Designing a minibinder for Gluconobacter CheW

This site on the chemotaxis protein CheW from Gluconobacter mixes aliphatic and aromatic side chains with polar and charged ones, many of them on loops. A binder has to cover the greasy surface without stranding polar groups away from water or a partner.

Target sequence: MEKYLIFTSYDQEYAIDIGVVREIRNWTQSTIIPSSPAYVEGIINIRGTVIPLVDFCKKINLDREEAEKKAMIIVENENKTISFSVKNVLDIIDYNKYDIKSLPEVSQCDIYNFVDGIISFDERVIFRLNISFLIRDCLN

Starting binder, 70 residues: GFLERLQDLLRRNPRARRLFKKLARLFANALKGVSYDVDDGVTINVPEDDPKAQGLLILILIVVEAVVSE

All structures and outcomes here are model predictions, plausible but unmeasured. The binder meets CheW with its second and third helices. Mutated positions belong to the binder, and the residues they contact belong to the target. Each variant is made from the best design so far, and its mutations carry forward only when it takes that place.

1. F to V at position 27 changes a helix 2 residue that rests against target I111 and Y112. The mutation is predicted to make the binder bind worse. The model cannot place the variant reliably, but valine is probably too short to fill the ring's space.

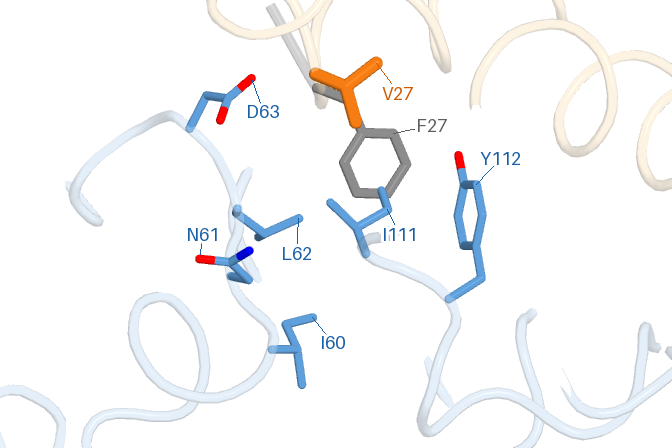
F to V at position 27, with the old side chain gray, the new one orange, and target residues including I111 and Y112 blue. Throughout, dashed lines are the polar contacts of just the one model drawn; the description keeps to bonds found in a majority of the models.

2. K to Y at position 22 comes with L to I at position 59. The lysine hydrogen-bonds to target Q12, and the leucine, on helix 3, touches V106 and Y112. Predicted binding is far inferior to that of the best design so far. No dependable complex emerges, and the loss cannot be assigned to either mutation.

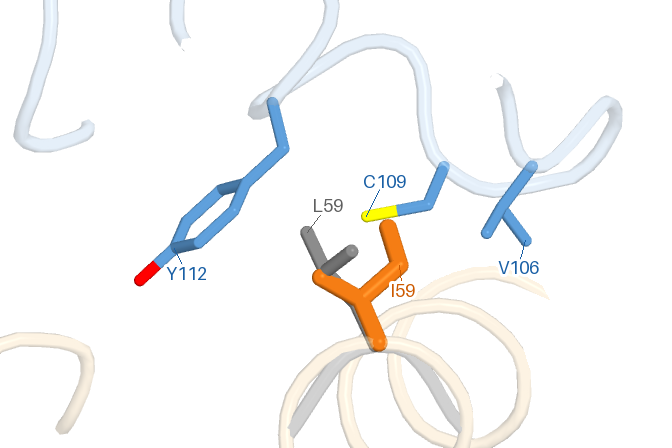
L to I at position 59, laid onto the earlier design's pose beside target V106, C109 and Y112.

3. F to E at position 27 replaces the ring lying against target I111 and Y112 with an acid. Modelled binding deteriorates sharply. The new contacts are uncertain, though burying a charge against nonpolar surface is likely to be costly.

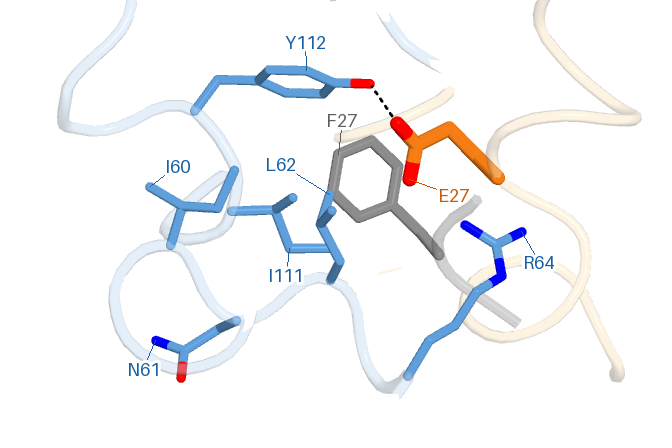
F to E at position 27, near target L62, I111 and Y112.

4. K to M at position 22 exchanges the partner of target Q12 for an uncharged chain of similar length. As a result, predicted affinity is lost. The binder finds no convincing placement, and a plausible inference is that lysine's charged tip suits the polar surface around target D11 and Q12.

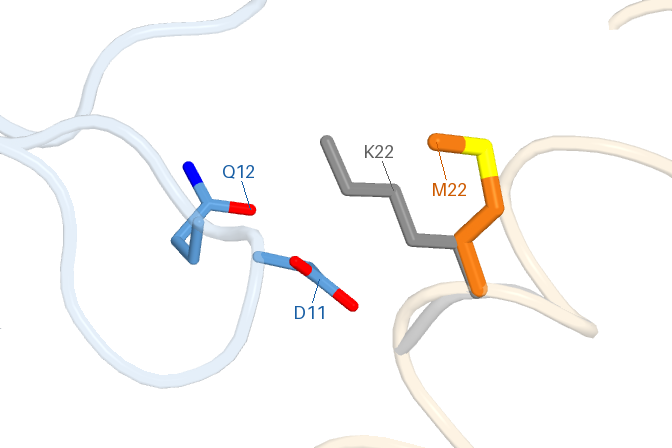
K to M at position 22, laid onto the earlier design's pose beside target D11 and Q12.

5. L to V at position 23 alters the helix 2 contact with target F127. This variant is expected to bind less tightly than the best design so far. Its geometry is unresolved, but valine's shorter reach and weaker preference for helices could both contribute.

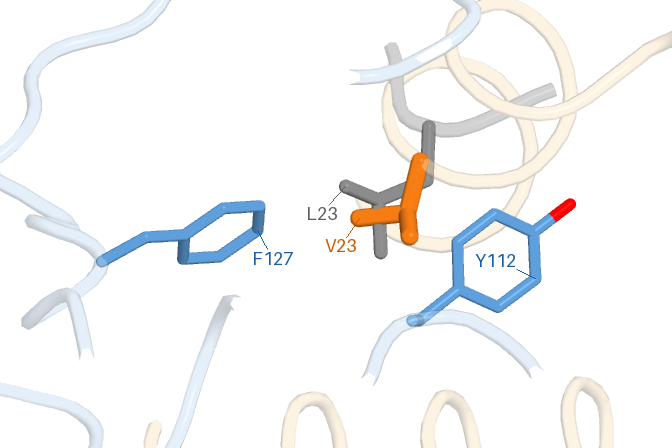
L to V at position 23, with target Y112 and F127.

6. N to G at position 29 is paired with I to K at position 62. The asparagine grazes target L62, D63 and R64, while the isoleucine sits against P104. The pair does essentially nothing to computed binding. Glycine brushes D63, and lysine keeps the P104 contact, perhaps through its hydrocarbon stem. Binder F27 gains target L62, while binder K22 loses its bond to Q12, suggesting that this bond alone does not explain the value of K22.

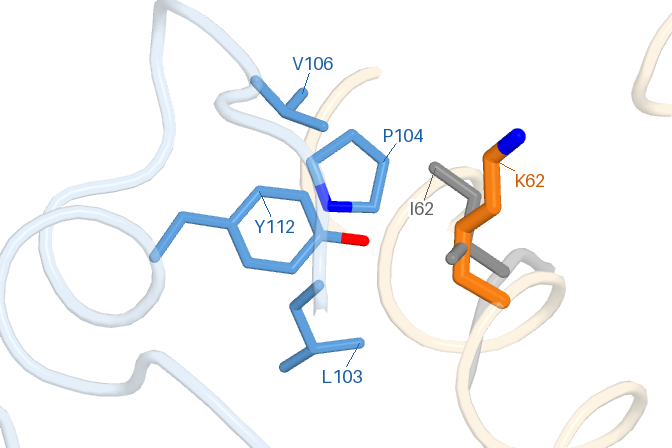
I to K at position 62, with target L103, P104, V106 and Y112.

7. L to E at position 26 changes a helix 2 residue that leans on target Q12. The binder is predicted to bind no differently. Glutamate keeps that contact, hydrogen-bonds to S9 and Y14, and makes backbone hydrogen bonds with N61 and R64. Binder F27 also picks up target F127. The new bonds may only repay the cost of taking a carboxylate out of water.

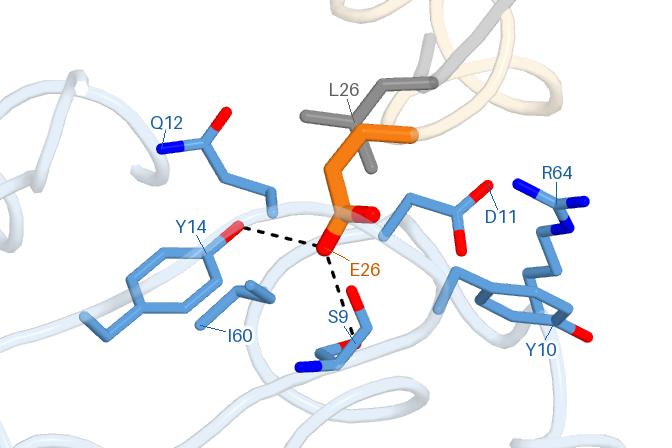
L to E at position 26, with target S9, Q12, Y14 and R64.

8. K to L at position 22 puts a branched hydrocarbon where lysine bonds to target Q12. In modelled binding, this leaves the binder far inferior to the best design so far. There is no trustworthy structure to inspect, but as with methionine, a nonpolar group seems ill matched to this polar patch.

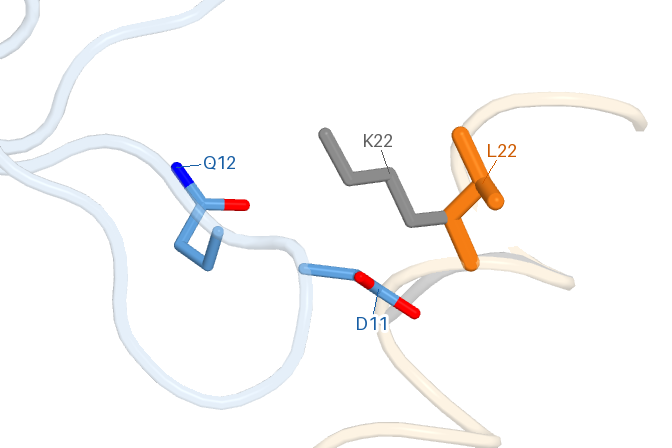
K to L at position 22, laid onto the earlier design's pose beside target D11 and Q12.

9. L to I at position 59 joins V to I at position 63, both on helix 3. The leucine touches target V106 and Y112, and the valine L103 and I118. Predicted binding remains comparable. Binder I59 adds C109, I63 trades L103 for F127, and binder R15 forms a salt bridge with target E123. These conservative swaps probably preserve the hydrophobic fit, which casts suspicion on the tyrosine in variant 2.

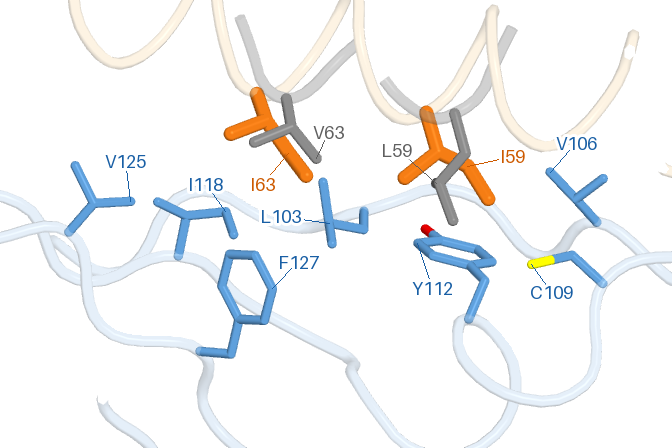
L to I at position 59 and V to I at position 63, with target V106, C109, Y112, I118 and F127.

10. F to E at position 27 is combined with A to Q at position 28. The ring contacts target I111 and Y112, and the alanine only skims R64. Much of the predicted affinity is lost. No reliable arrangement is found, and glutamate, which has a similar effect alone, is the likely cause.

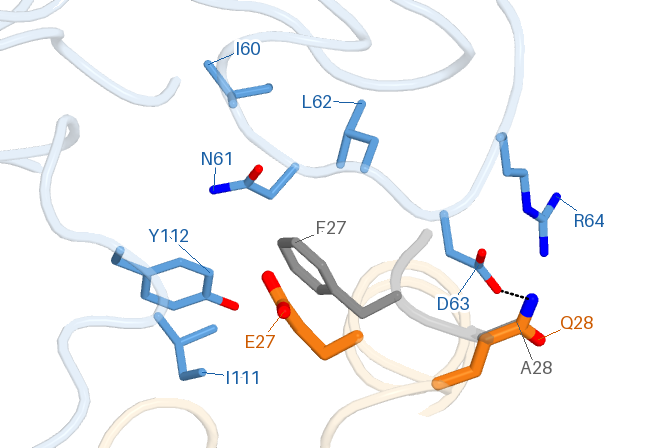
F to E at position 27 and A to Q at position 28, with target R64, I111 and Y112.

11. L to I at position 56 moves the branch point of a helix 3 side chain touching target C109. The model indicates that this variant should bind more tightly, and it replaces the start as the best design so far. Isoleucine lies against I111 instead. Since size and polarity hardly change, shape probably explains the gain.

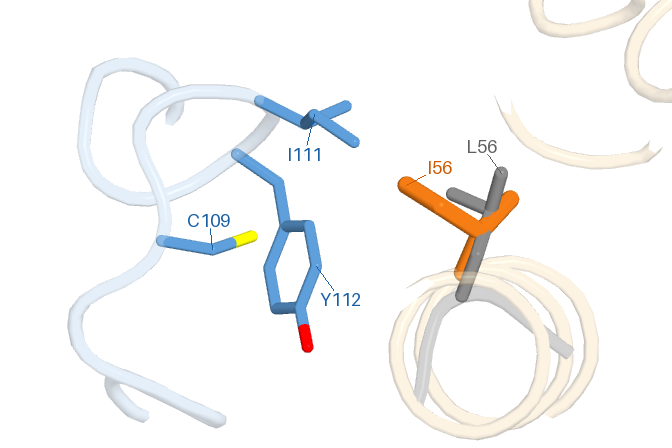
L to I at position 56, with target C109, I111 and Y112.

12. L to V at position 26 accompanies V to I at position 63. In the current complex, the leucine contacts target Y10, Q12 and N61, and the valine I118 and F127. The effect is to reduce predicted binding. Binder V26 keeps Q12 and makes a backbone hydrogen bond with R64 but gives up Y10 and N61, while position 63 keeps its partners. Binder L59 gains C109, and A66 loses its backbone bond to K101. Shorter reach at position 26 is a plausible cause, though it is not tested alone.

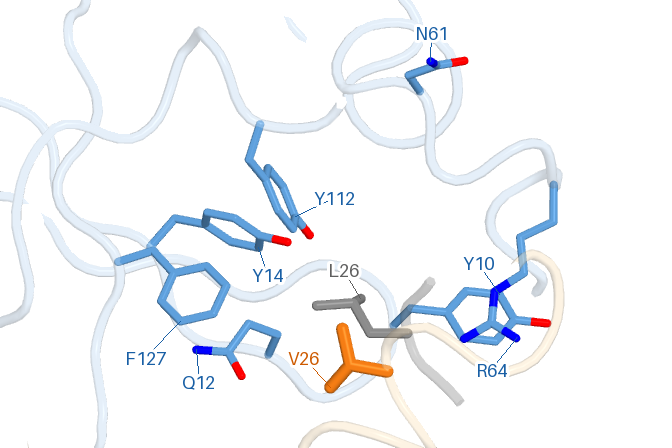
L to V at position 26, with target Y10, Q12, N61 and R64.

13. L to F at position 59 puts a ring where leucine now touches target Y112. The mutation is predicted to make the binder bind better, and it carries forward. Phenylalanine reaches I111, Y112, V115 and F127 and makes a backbone hydrogen bond with Y112, which binder I62 now touches too. The ring appears to fill a hydrophobic hollow that leucine only partly occupies.

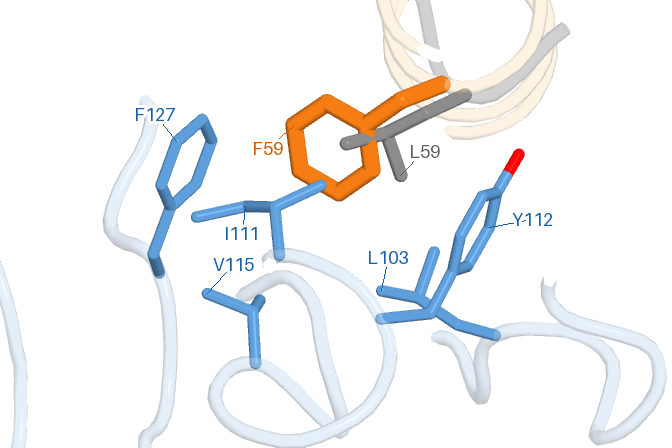
L to F at position 59, with target I111, Y112, V115 and F127.

14. A to I at position 66 enlarges a residue late in helix 3 that touches target K101 and bonds to it through the backbone. Computed binding is superior, making this the best design so far. Isoleucine lacks the hydrogen bond but stays against K101 and reaches I118. The extra nonpolar burial presumably outweighs the lost bond.

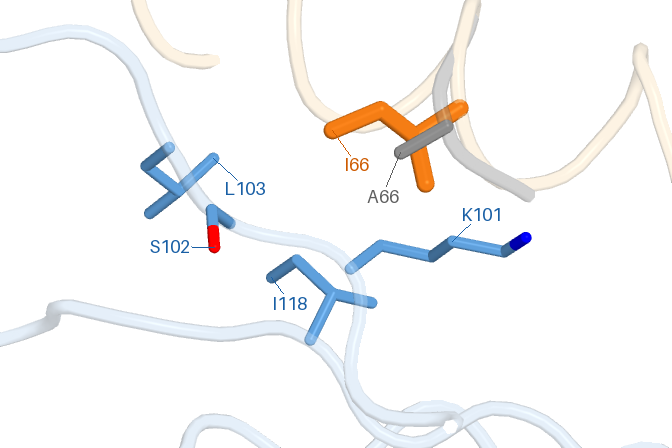
A to I at position 66, with target K101 and I118.

15. I to P at position 56 changes a residue that, in the current complex, rests on target C109. Predicted binding deteriorates, so isoleucine stays. Proline merely brushes Y112, binder F59 loses I111, and binder E70 loses its salt bridge to K101. Proline probably both removes packing and disturbs helix 3.

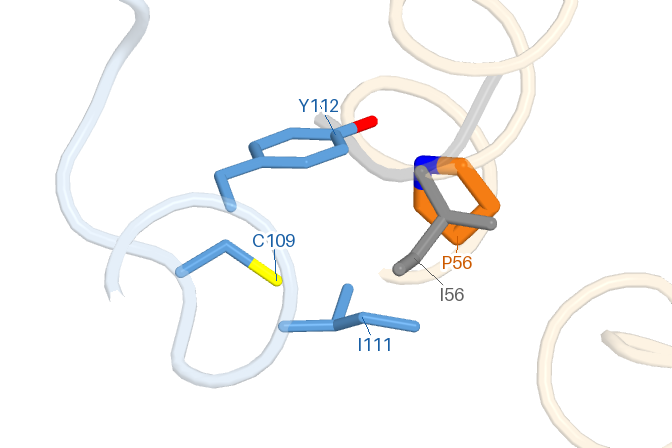
I to P at position 56, with target C109, I111 and Y112.

16. I to Y at position 58 comes with E to Q at position 70. The isoleucine, on helix 3, makes a backbone hydrogen bond with target Y112, and the terminal glutamate lies against K101 in a salt bridge. Predicted affinity is gained, and both mutations carry forward. Tyrosine settles against Y112, while glutamine hardly reaches K101. Binder I56 regains I111, and binder I62 meets L103. Better packing may outweigh the lost salt bridge, but neither mutation is isolated.

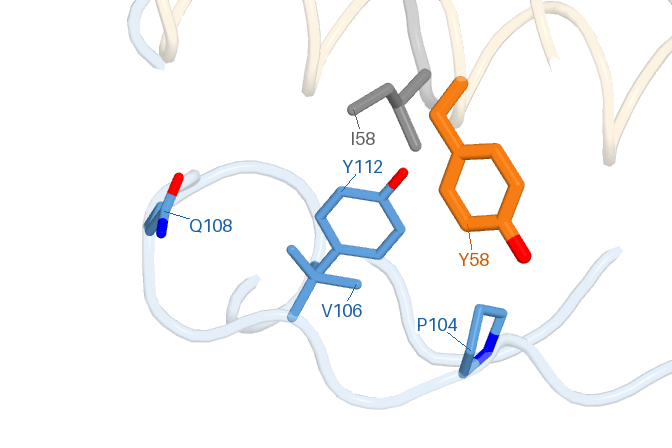
I to Y at position 58, with target P104, V106, Q108 and Y112.

17. K to E at position 22 is paired with F to R at position 59. The lysine hydrogen-bonds to target Q12 and the backbone of D11. The phenylalanine contacts L103, I111, Y112, V115 and F127, with a backbone bond to Y112. This variant is expected to bind far less tightly than the best design so far. Its placement is uncertain, and either an acid near D11 or a charge in the hydrophobic hollow could be responsible.

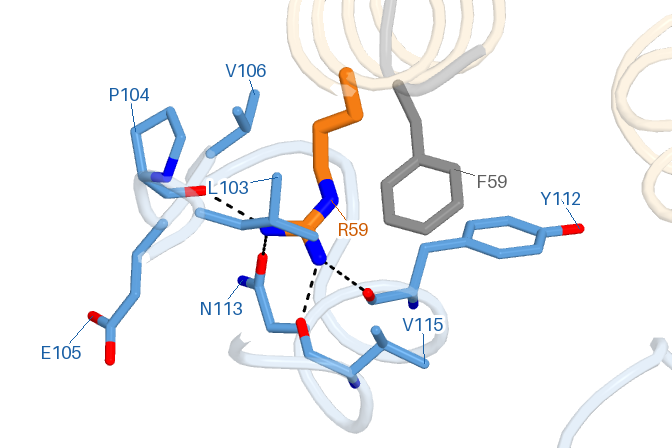
F to R at position 59, with target L103, V106, Y112 and V115.

The best design overall is variant 16, which is predicted to bind far better than the start. It carries L to I at position 56, I to Y at position 58, L to F at position 59, A to I at position 66 and E to Q at position 70.

Final sequence: GFLERLQDLLRRNPRARRLFKKLARLFANALKGVSYDVDDGVTINVPEDDPKAQGILYFILIVVEIVVSQ

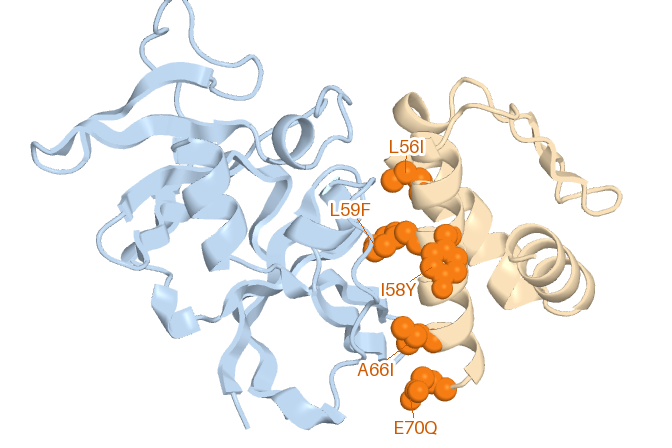
The whole final complex, with the target pale blue, the binder pale orange, and side chains that differ from the start as orange spheres.

The predictions favor a broad hydrophobic face on binder helix 3. Its centre is phenylalanine at position 59, set among target L103, I111, Y112, V115 and F127. Isoleucine suits position 56, against C109 and I111, and position 66, against K101 and I118. Binder I62, V63 and V67 complete the face, and Y58 against target Y112 is favored at least in company with Q70.

On helix 2, the predictions favor lysine at position 22 beside target D11 and Q12, leucine at 23 and phenylalanine at 27. Position 26 accepts leucine or glutamate, although the added hydrogen bonds bring no predicted gain. The changes to avoid are nonpolar replacements at 22, shortening to valine at 23, 27 and probably 26, proline at 56, and charge at 27 and probably 59.